# Minibinder variants against the hypersensitive response-inducing protein of sordariomyceta

Target sequence: MQFSTAIVVLASAMSASAETLFSVSDFTAACIPHSSQCSYNFKVLQPGTGETTGVTCSAQKTSDGTLPAVTDGTCTDSARTWTISKPAAGGLTLTVSQQVSAASSQSGSYTIPASDLTTSQTGASVQQSYTGPTAFDLSD

Starting binder sequence: DPLRQFVGRFLYFIGHQLRKTGDKAKVRKEIEVGIADLRKNFDTSDPRTQEAIALFQAIAEALQ

Backbone model:
């Protein structure tokens, strides 16, 4: 086995910004007009590990037209999990986690500000959606 | 390749922990768990697995 990748990964972690653990892209979150359903969709990649493709994560949840908490988020073909929590101050906190050994996991978070959540009306339906940047970093 | 994926994620984790905390003793203990994982979850007669274990051992020695 060539260890060139392992040397690059270690050097990258030592040279990289200390707080970025995951990169999120293609993030969308919306409650569907005239429906009880809201959805989250995004890709997540861990830079500096040799990962090049990333994984797709999604959920669809029943709610009241507002973007709901998620406690059981999963990703396609990946052991990564994610949650959405609703801080008292408003907004949404996305956390992605993965197990790195039998004894340890690694988690990173980002708090979406309330100003990136927009309420819209479609006929009689009032629903919330995410209108901020589609890419952002998760940190610990 | 599961072995390469594990090694990449684990070394990234170790590098991040060392950078964030500077706690060499804790990081050495984490590396011992990683070596145990390599032995448990991968074929130890495979030269690629043996090379990964040796790399983890060398990193742990460098942190003493």
């Amino acid at each position: 086995m060539q260890f060139s990748t392992a040397i690059v990964v270690l050097a990258s972690a030592m040279s990289a910004s200390a707080e970025t653990l995951f990169s999120v892209s293609d993030f969308t979150a919306a409650c569907i007009p005239h429906s009880s359903q809201c959805s989250y969709n995004f890709k997540v990649l861990q830079p500096g590990t040799g990962e090049t493709t990333g994984v797709t994560c999604s959920a669809q949840k029943t709610s009241d037209g507002t973007l709901p908490a998620v406690t059981d988020g999963t990703c396609t073909d990946s052991a990564r999990t994610w949650t959405i929590s609703k801080p008292a101050a408003g907004g949404l906190t996305l956390t992605v986690s993965q197990q790195v050994s039998a004894a340890s996991s690694q988690s990173g978070s980002y708090t979406i500000p309330a100003s990136d959540l927009t309420t819209s009306q479609t006929g009689a339906s009032v629903q919330q959606s995410y209108t901020g940047p589609t890419a952002f970093d998760l940190s610990d | 390749d599961p072995l390469r994926q594990f090694v990449g994620r684990f070394l990234y984790f170790i590098g991040h922990q060392l950078r964030k905390t500077g706690d060499k003793a804790k990081v050495r203990k984490e590396i011992e768990v990683g070596i145990a994982d390599l032995r448990k979850n991968f074929d130890t007669s495979d030269p690629r697995t043996q090379e990964a274990i040796a790399l983890f051992q060398a990193i742990a020695e460098a942190l003493q």

All structures and binding effects described here are computed rather than measured, so however plausible, they remain predictions.

## Contacts with the target's Val100–Ser104 segment and C-terminus

With Phe10Leu + Glu30Leu in the binder, predicted affinity decreases sharply from that of the starting design, the first reference. Phe10 rests against target Ser101, and Glu30 hydrogen-bonds to target Ser104, whereas the leucines only graze target Val100 and Ser104. Losing either the broad ring or the hydrogen-bond acceptor could be responsible.

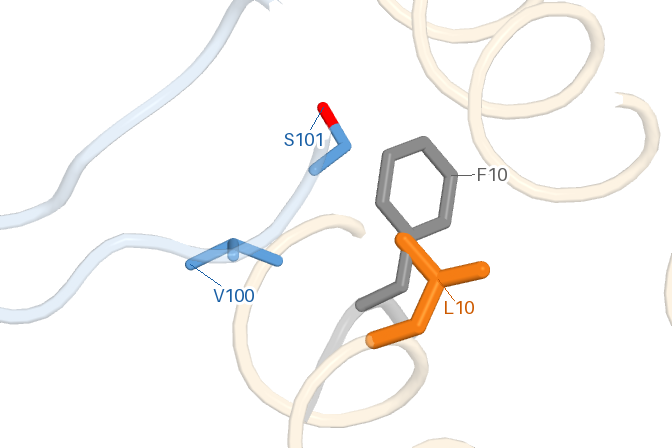
Phe10Leu, with the old side chain in gray, the new one in orange and target Val100 and Ser101 in blue. These views use one predicted model apiece and draw its polar contacts as dashes; only those that persist from model to model count as bonds in the text.

Leu3Tyr + Lys20Arg is predicted to destabilize the complex greatly. Binder position 3 has no steady target contact before or after. Arg20 keeps lysine's salt bridge to target Asp140 but loses the hydrogen bond to its backbone, and binder Glu30 loses its bond to target Ser104. These changes do not clearly explain so large an effect.

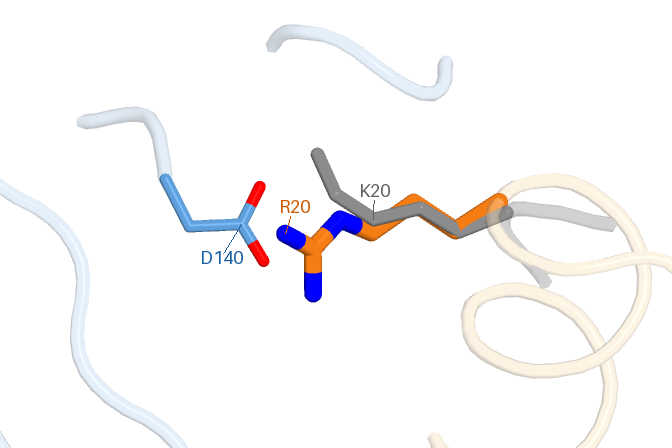
Lys20Arg beside target Asp140.

## The interface rim and the target's N-terminal region

The modelled interaction gets stronger with Gly34Ala + Asn41Asp, which becomes the reference. Neither helix 2 position steadily touches the target, but binder Leu3, Val7 and Ala52 now meet target Phe3. Alanine favors helices more than glycine does, so the benefit may be indirect, although neither mutation is isolated.

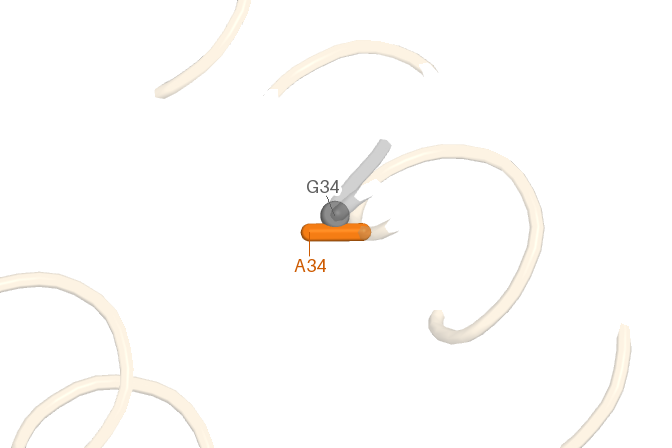
Gly34Ala, with no target residue close enough to draw.

Predicted affinity increases with Phe6Tyr + Ala52Met, and both mutations are carried forward. Tyr6 brushes target Ser101 as well as Val100, while Met52 gives up the contact with target Phe3. The binder shifts, bringing its Leu11 against target Val9 and its Tyr12 against target Ala16 and Ser17, and parting its Arg9 from the like-charged target Arg80. The gain may come from this repositioning.

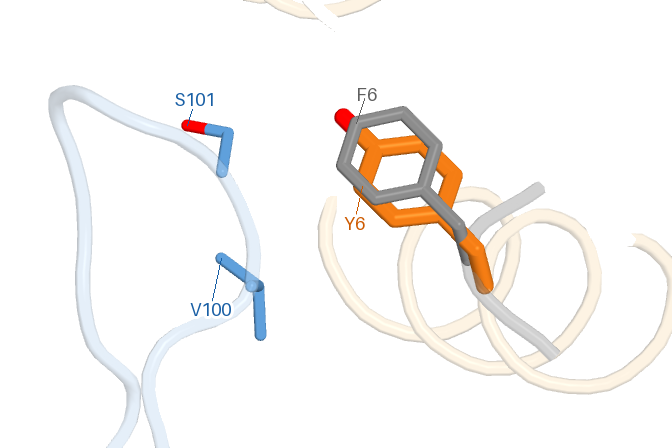
Phe6Tyr beside target Val100 and Ser101.

Arg19Ile + Val33Leu makes the modelled interaction much weaker. Ile19 retains arginine's contacts with target Met14 and Ala18 but not Ser17. Val33 sits against target Ala102 and Ala103, whereas Leu33 hardly reaches Ala103, and binder Asp37 also loses its packing there. Leucine may fit this loop poorly, though either mutation could be at fault.

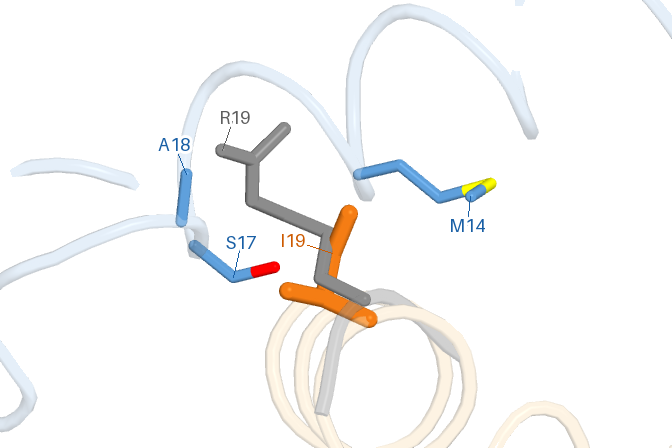
Arg19Ile with target Met14, Ser17 and Ala18.

## The central face of helix 1

Arg9Asn + Tyr12Phe is predicted to stabilize the complex and becomes the reference. Arg9 lies against target Gln98 and Val100, while Asn9 only skims these and their neighbors. Phe12 loses tyrosine's hydrogen bonds to the target backbone at Glu19 and Thr20, and its contacts with Ala16 and Ser17, but stays nestled among target Leu21, Gln46, Gly48, Thr49 and Gln106. The ring thus appears to matter more than the hydroxyl.

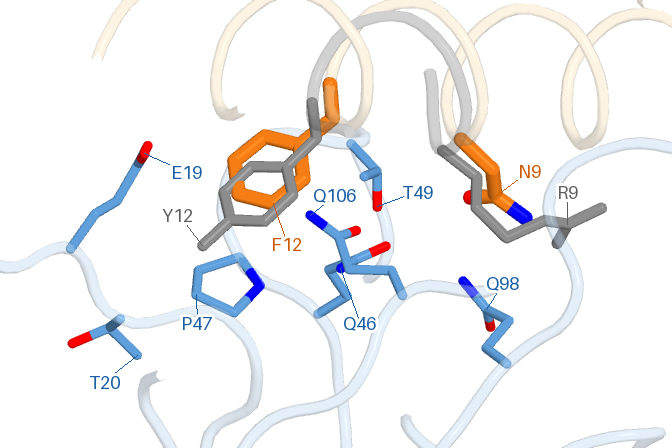
Arg9Asn + Tyr12Phe among target residues including Glu19, Thr20, Gln46, Thr49 and Gln98.

Tyr6Arg + Phe13Met is predicted to be very harmful. Arg6 keeps only tyrosine's glancing contact with target Val100. Met13 reaches the same target residues as Phe13, namely Val100, Ser104 and Gln106. A flexible chain may cover these strand residues less well than a flat ring, but the new charge at position 6 could also contribute.

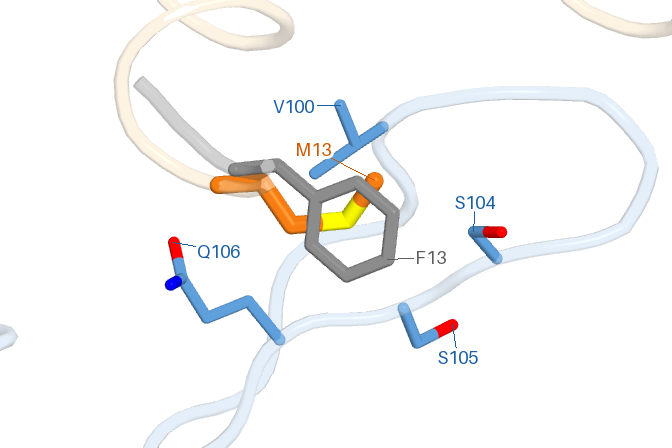
Phe13Met with target Val100, Ser104, Ser105 and Gln106.

## Helix 3 and the end of helix 1

A large decrease in predicted affinity follows Leu18Pro + Leu55Ile. Pro18 loses a faint contact with target Leu10, and position 55 moves from grazing target Thr5 to lying against Phe3. The binder shifts, and its His16 and Lys20 lose their hydrogen bond and salt bridge, respectively, to target Asp140. Proline lacks a backbone NH and plausibly distorts helix 1.

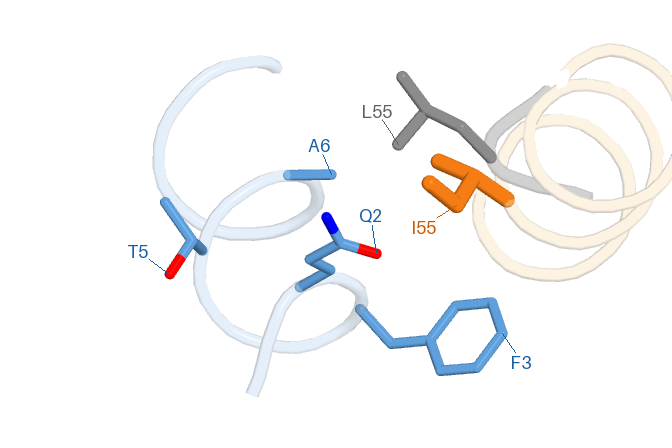
Leu55Ile with target Gln2, Phe3, Thr5 and Ala6.

Glu51Arg + Leu55Ile leaves predicted affinity about the same, and the reference stands. Binder position 51 stays off the target, and Ile55 loses only the light touch on target Thr5. This tolerance points to proline as the likely problem in the previous variant.

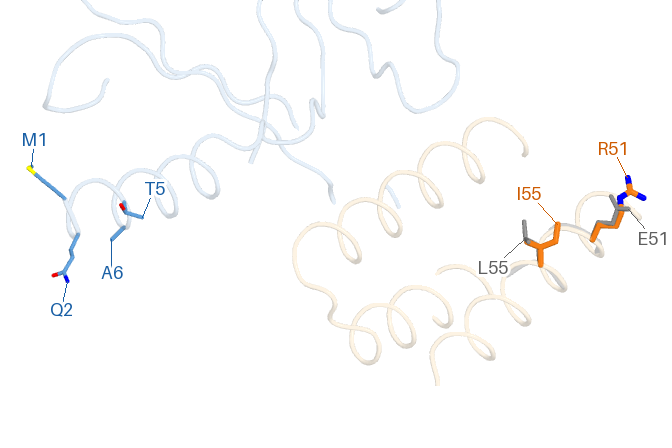
Glu51Arg + Leu55Ile with target Met1, Gln2, Thr5 and Ala6.

Lys20Ala + Glu51Lys is predicted to be harmless, but is not carried forward. Ala20 loses every contact with target Asp140, including the salt bridge, and Lys51 makes none with the target. That ion pair may contribute little, as is common where water competes for the charges.

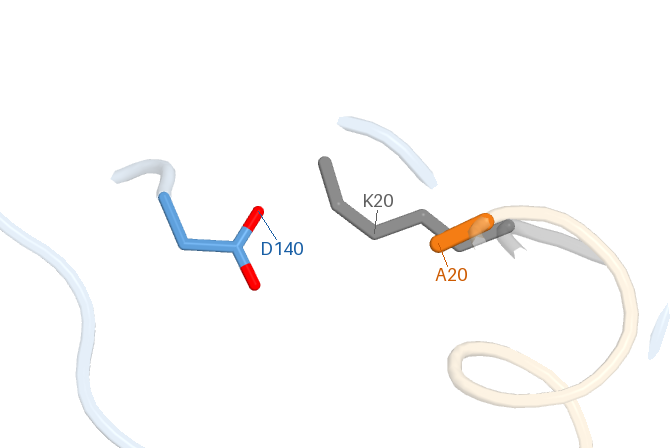
Lys20Ala beside target Asp140.

## The target's Gln46–Thr49 loop and neighboring strands

With Phe12Lys + Ala62Asp, the modelled interaction gets weaker. Lys12 gains a salt bridge to target Glu19 and a hydrogen bond to the backbone of target Pro47, but loses the ring's contacts with Leu21, Gly48 and Gln106. Position 62 trades a faint contact with target Leu10 for packing against Ser4. The polar bonds may not repay the lost ring, though Asp62 could share the blame.

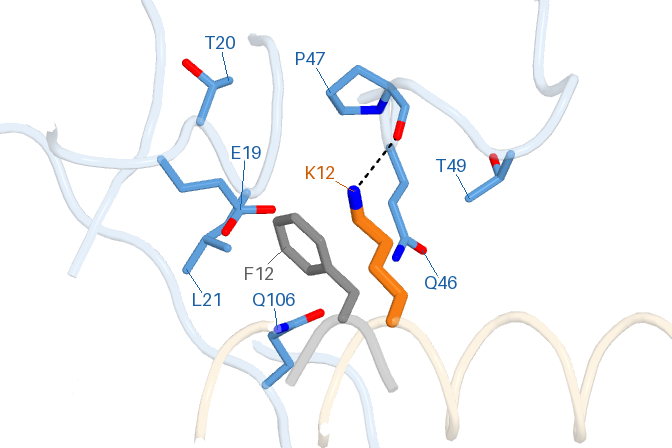
Phe12Lys among target residues including Glu19, Leu21, Gln46, Pro47 and Thr49.

Predicted affinity is essentially unchanged by Asn9Arg + Glu51Ala, so the reference is kept. The restored Arg9 leans on target Gln98 but approaches the positive target Arg80, and these effects may cancel. Binder position 51 again contacts nothing on the target. The result suggests that Tyr12Phe supplied the earlier gain.

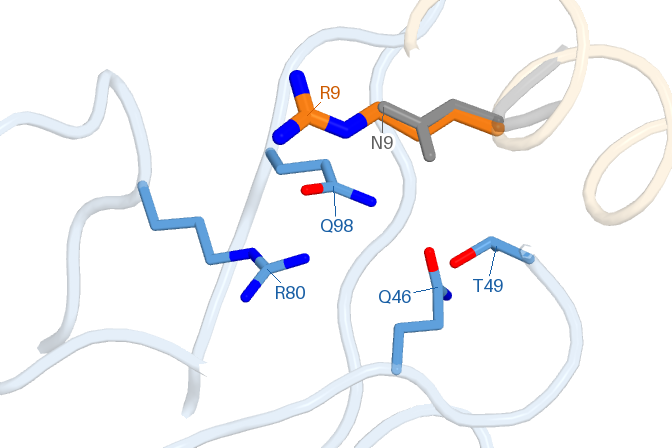
Asn9Arg with target Gln46, Thr49, Arg80 and Gln98.

Asn9Arg + Phe13Asn is predicted to destabilize the complex severely. Arg9 behaves as in the preceding variant, which implicates position 13. The small, polar Asn13 keeps target Val100 but no longer reaches Ser104 or Gln106, and binder Glu30 loses its hydrogen bond to target Ser104.

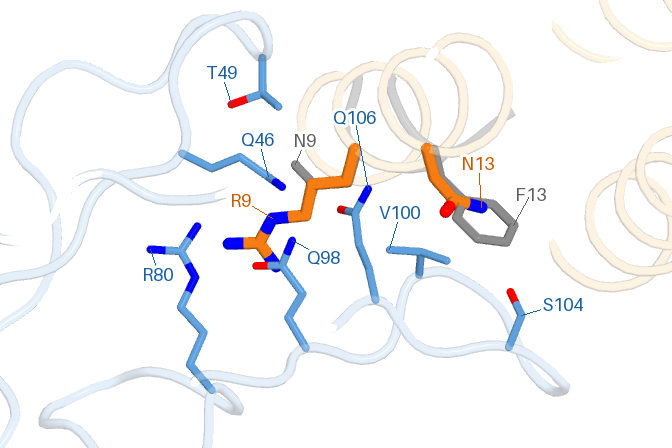
Asn9Arg + Phe13Asn with target residues including Arg80, Gln98, Val100, Ser104 and Gln106.

Asn9Phe + Leu18Phe decreases predicted affinity. Phe9 replaces asparagine's light contacts with packing against target Thr49, Glu51 and Gln98, while Phe18 loses touch with target Leu10. A hydrophobic ring may suit that polar patch poorly, but the two mutations are not separated.

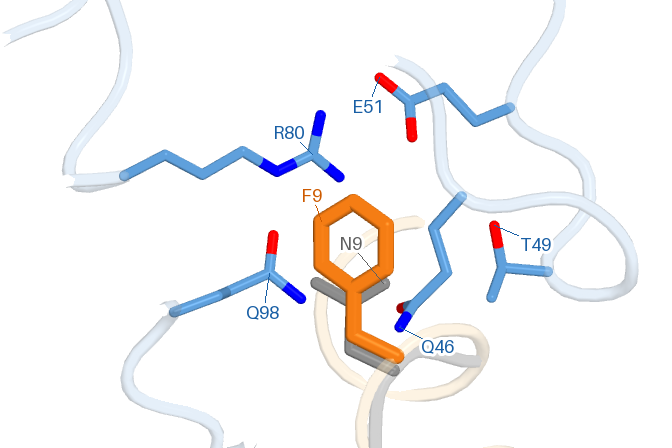
Asn9Phe with target Gln46, Thr49, Glu51, Arg80 and Gln98.

## Flanking and central positions on helices 1 and 3

The modelled interaction holds about steady with Glu51Leu + Ala58Gly, which is not adopted. Leu51, like glutamate, stays clear of the target, and Gly58 loses only a marginal contact with target Ala6. This side of helix 3 appears to contribute little.

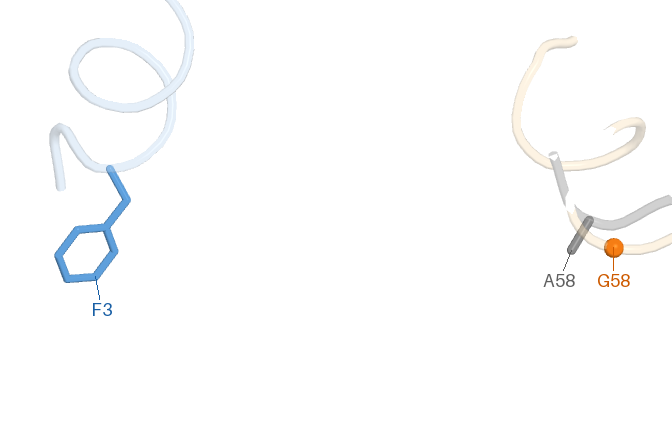
Ala58Gly with target Phe3.

Phe13Leu + Glu51Ile is predicted to be harmful. Leu13 still meets target Val100, Ser104 and Gln106, but binder Asp37 loses its packing against target Ala102. Binder position 51 remains out of contact and has tolerated varied replacements, so the lost aromatic ring is the likely cause.

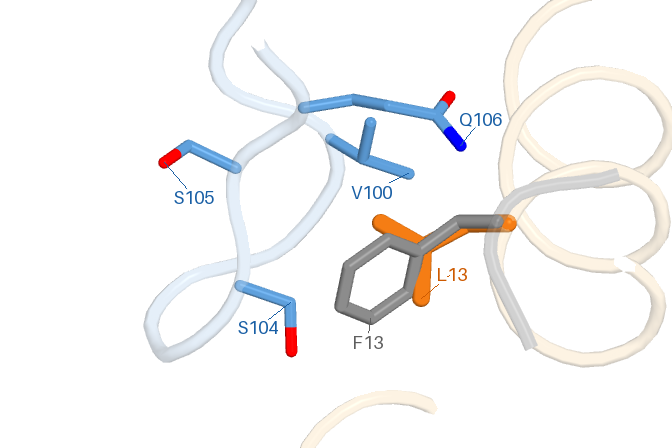
Phe13Leu with target Val100, Ser104, Ser105 and Gln106.

Gly8Ser + Leu18Gln has no appreciable effect on predicted affinity, and the reference remains. Ser8 turns a slight touch on target Thr49 into fuller packing, while Gln18 loses the faint contact with target Leu10. Neither contact seems decisive, consistent with Pro18 acting through the backbone.

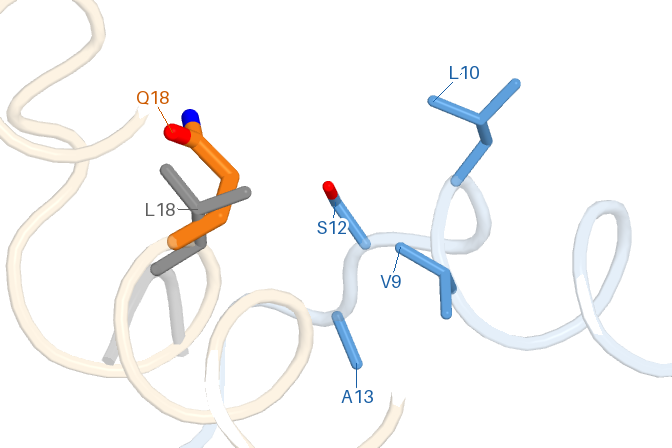
Leu18Gln with target Val9, Leu10, Ser12 and Ala13.

## The whole interface

The best design carries Phe6Tyr + Arg9Asn + Tyr12Phe + Gly34Ala + Asn41Asp + Ala52Met. Its modelled interaction is far stronger than that of the starting design, and its interface is predicted with confidence.

Final binder sequence: DPLRQYVGNFLFFIGHQLRKTGDKAKVRKEIEVAIADLRKDFDTSDPRTQEMIALFQAIAEALQ

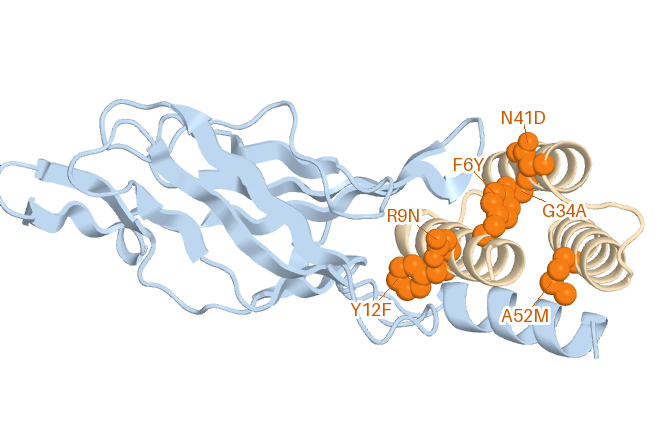
The final complex, with the target in pale blue, the binder in pale orange and side chains that differ from the start as orange spheres.

The predictions favor an aromatic face on binder helix 1. Phe12 lies between target Leu21, the Gln46–Thr49 loop and Gln106, where it appears preferable to tyrosine or lysine despite their polar bonds. Phe13 covers target Val100, Ser104 and Gln106, and every variant replacing it lowers predicted affinity.

Around this core, the favored design keeps Phe10 on target Ser101, a compact Val33 on target Ala102 and Ala103, and hydrogen bonds from Glu30 to target Ser104 and from Asp37 to the backbone of target Ala102. Binder His16 and Arg19 engage target Glu19, His16 also bonds to target Asp140, and binder Leu63 meets target Leu10, although none of these contributions is tested alone.

Binder position 51 accepts varied side chains, position 9 accepts asparagine or arginine, and the Lys20 salt bridge appears dispensable. The predictions argue against proline within helix 1, and against trading the central rings for aliphatic or polar side chains, even when their contacts survive or new ones form.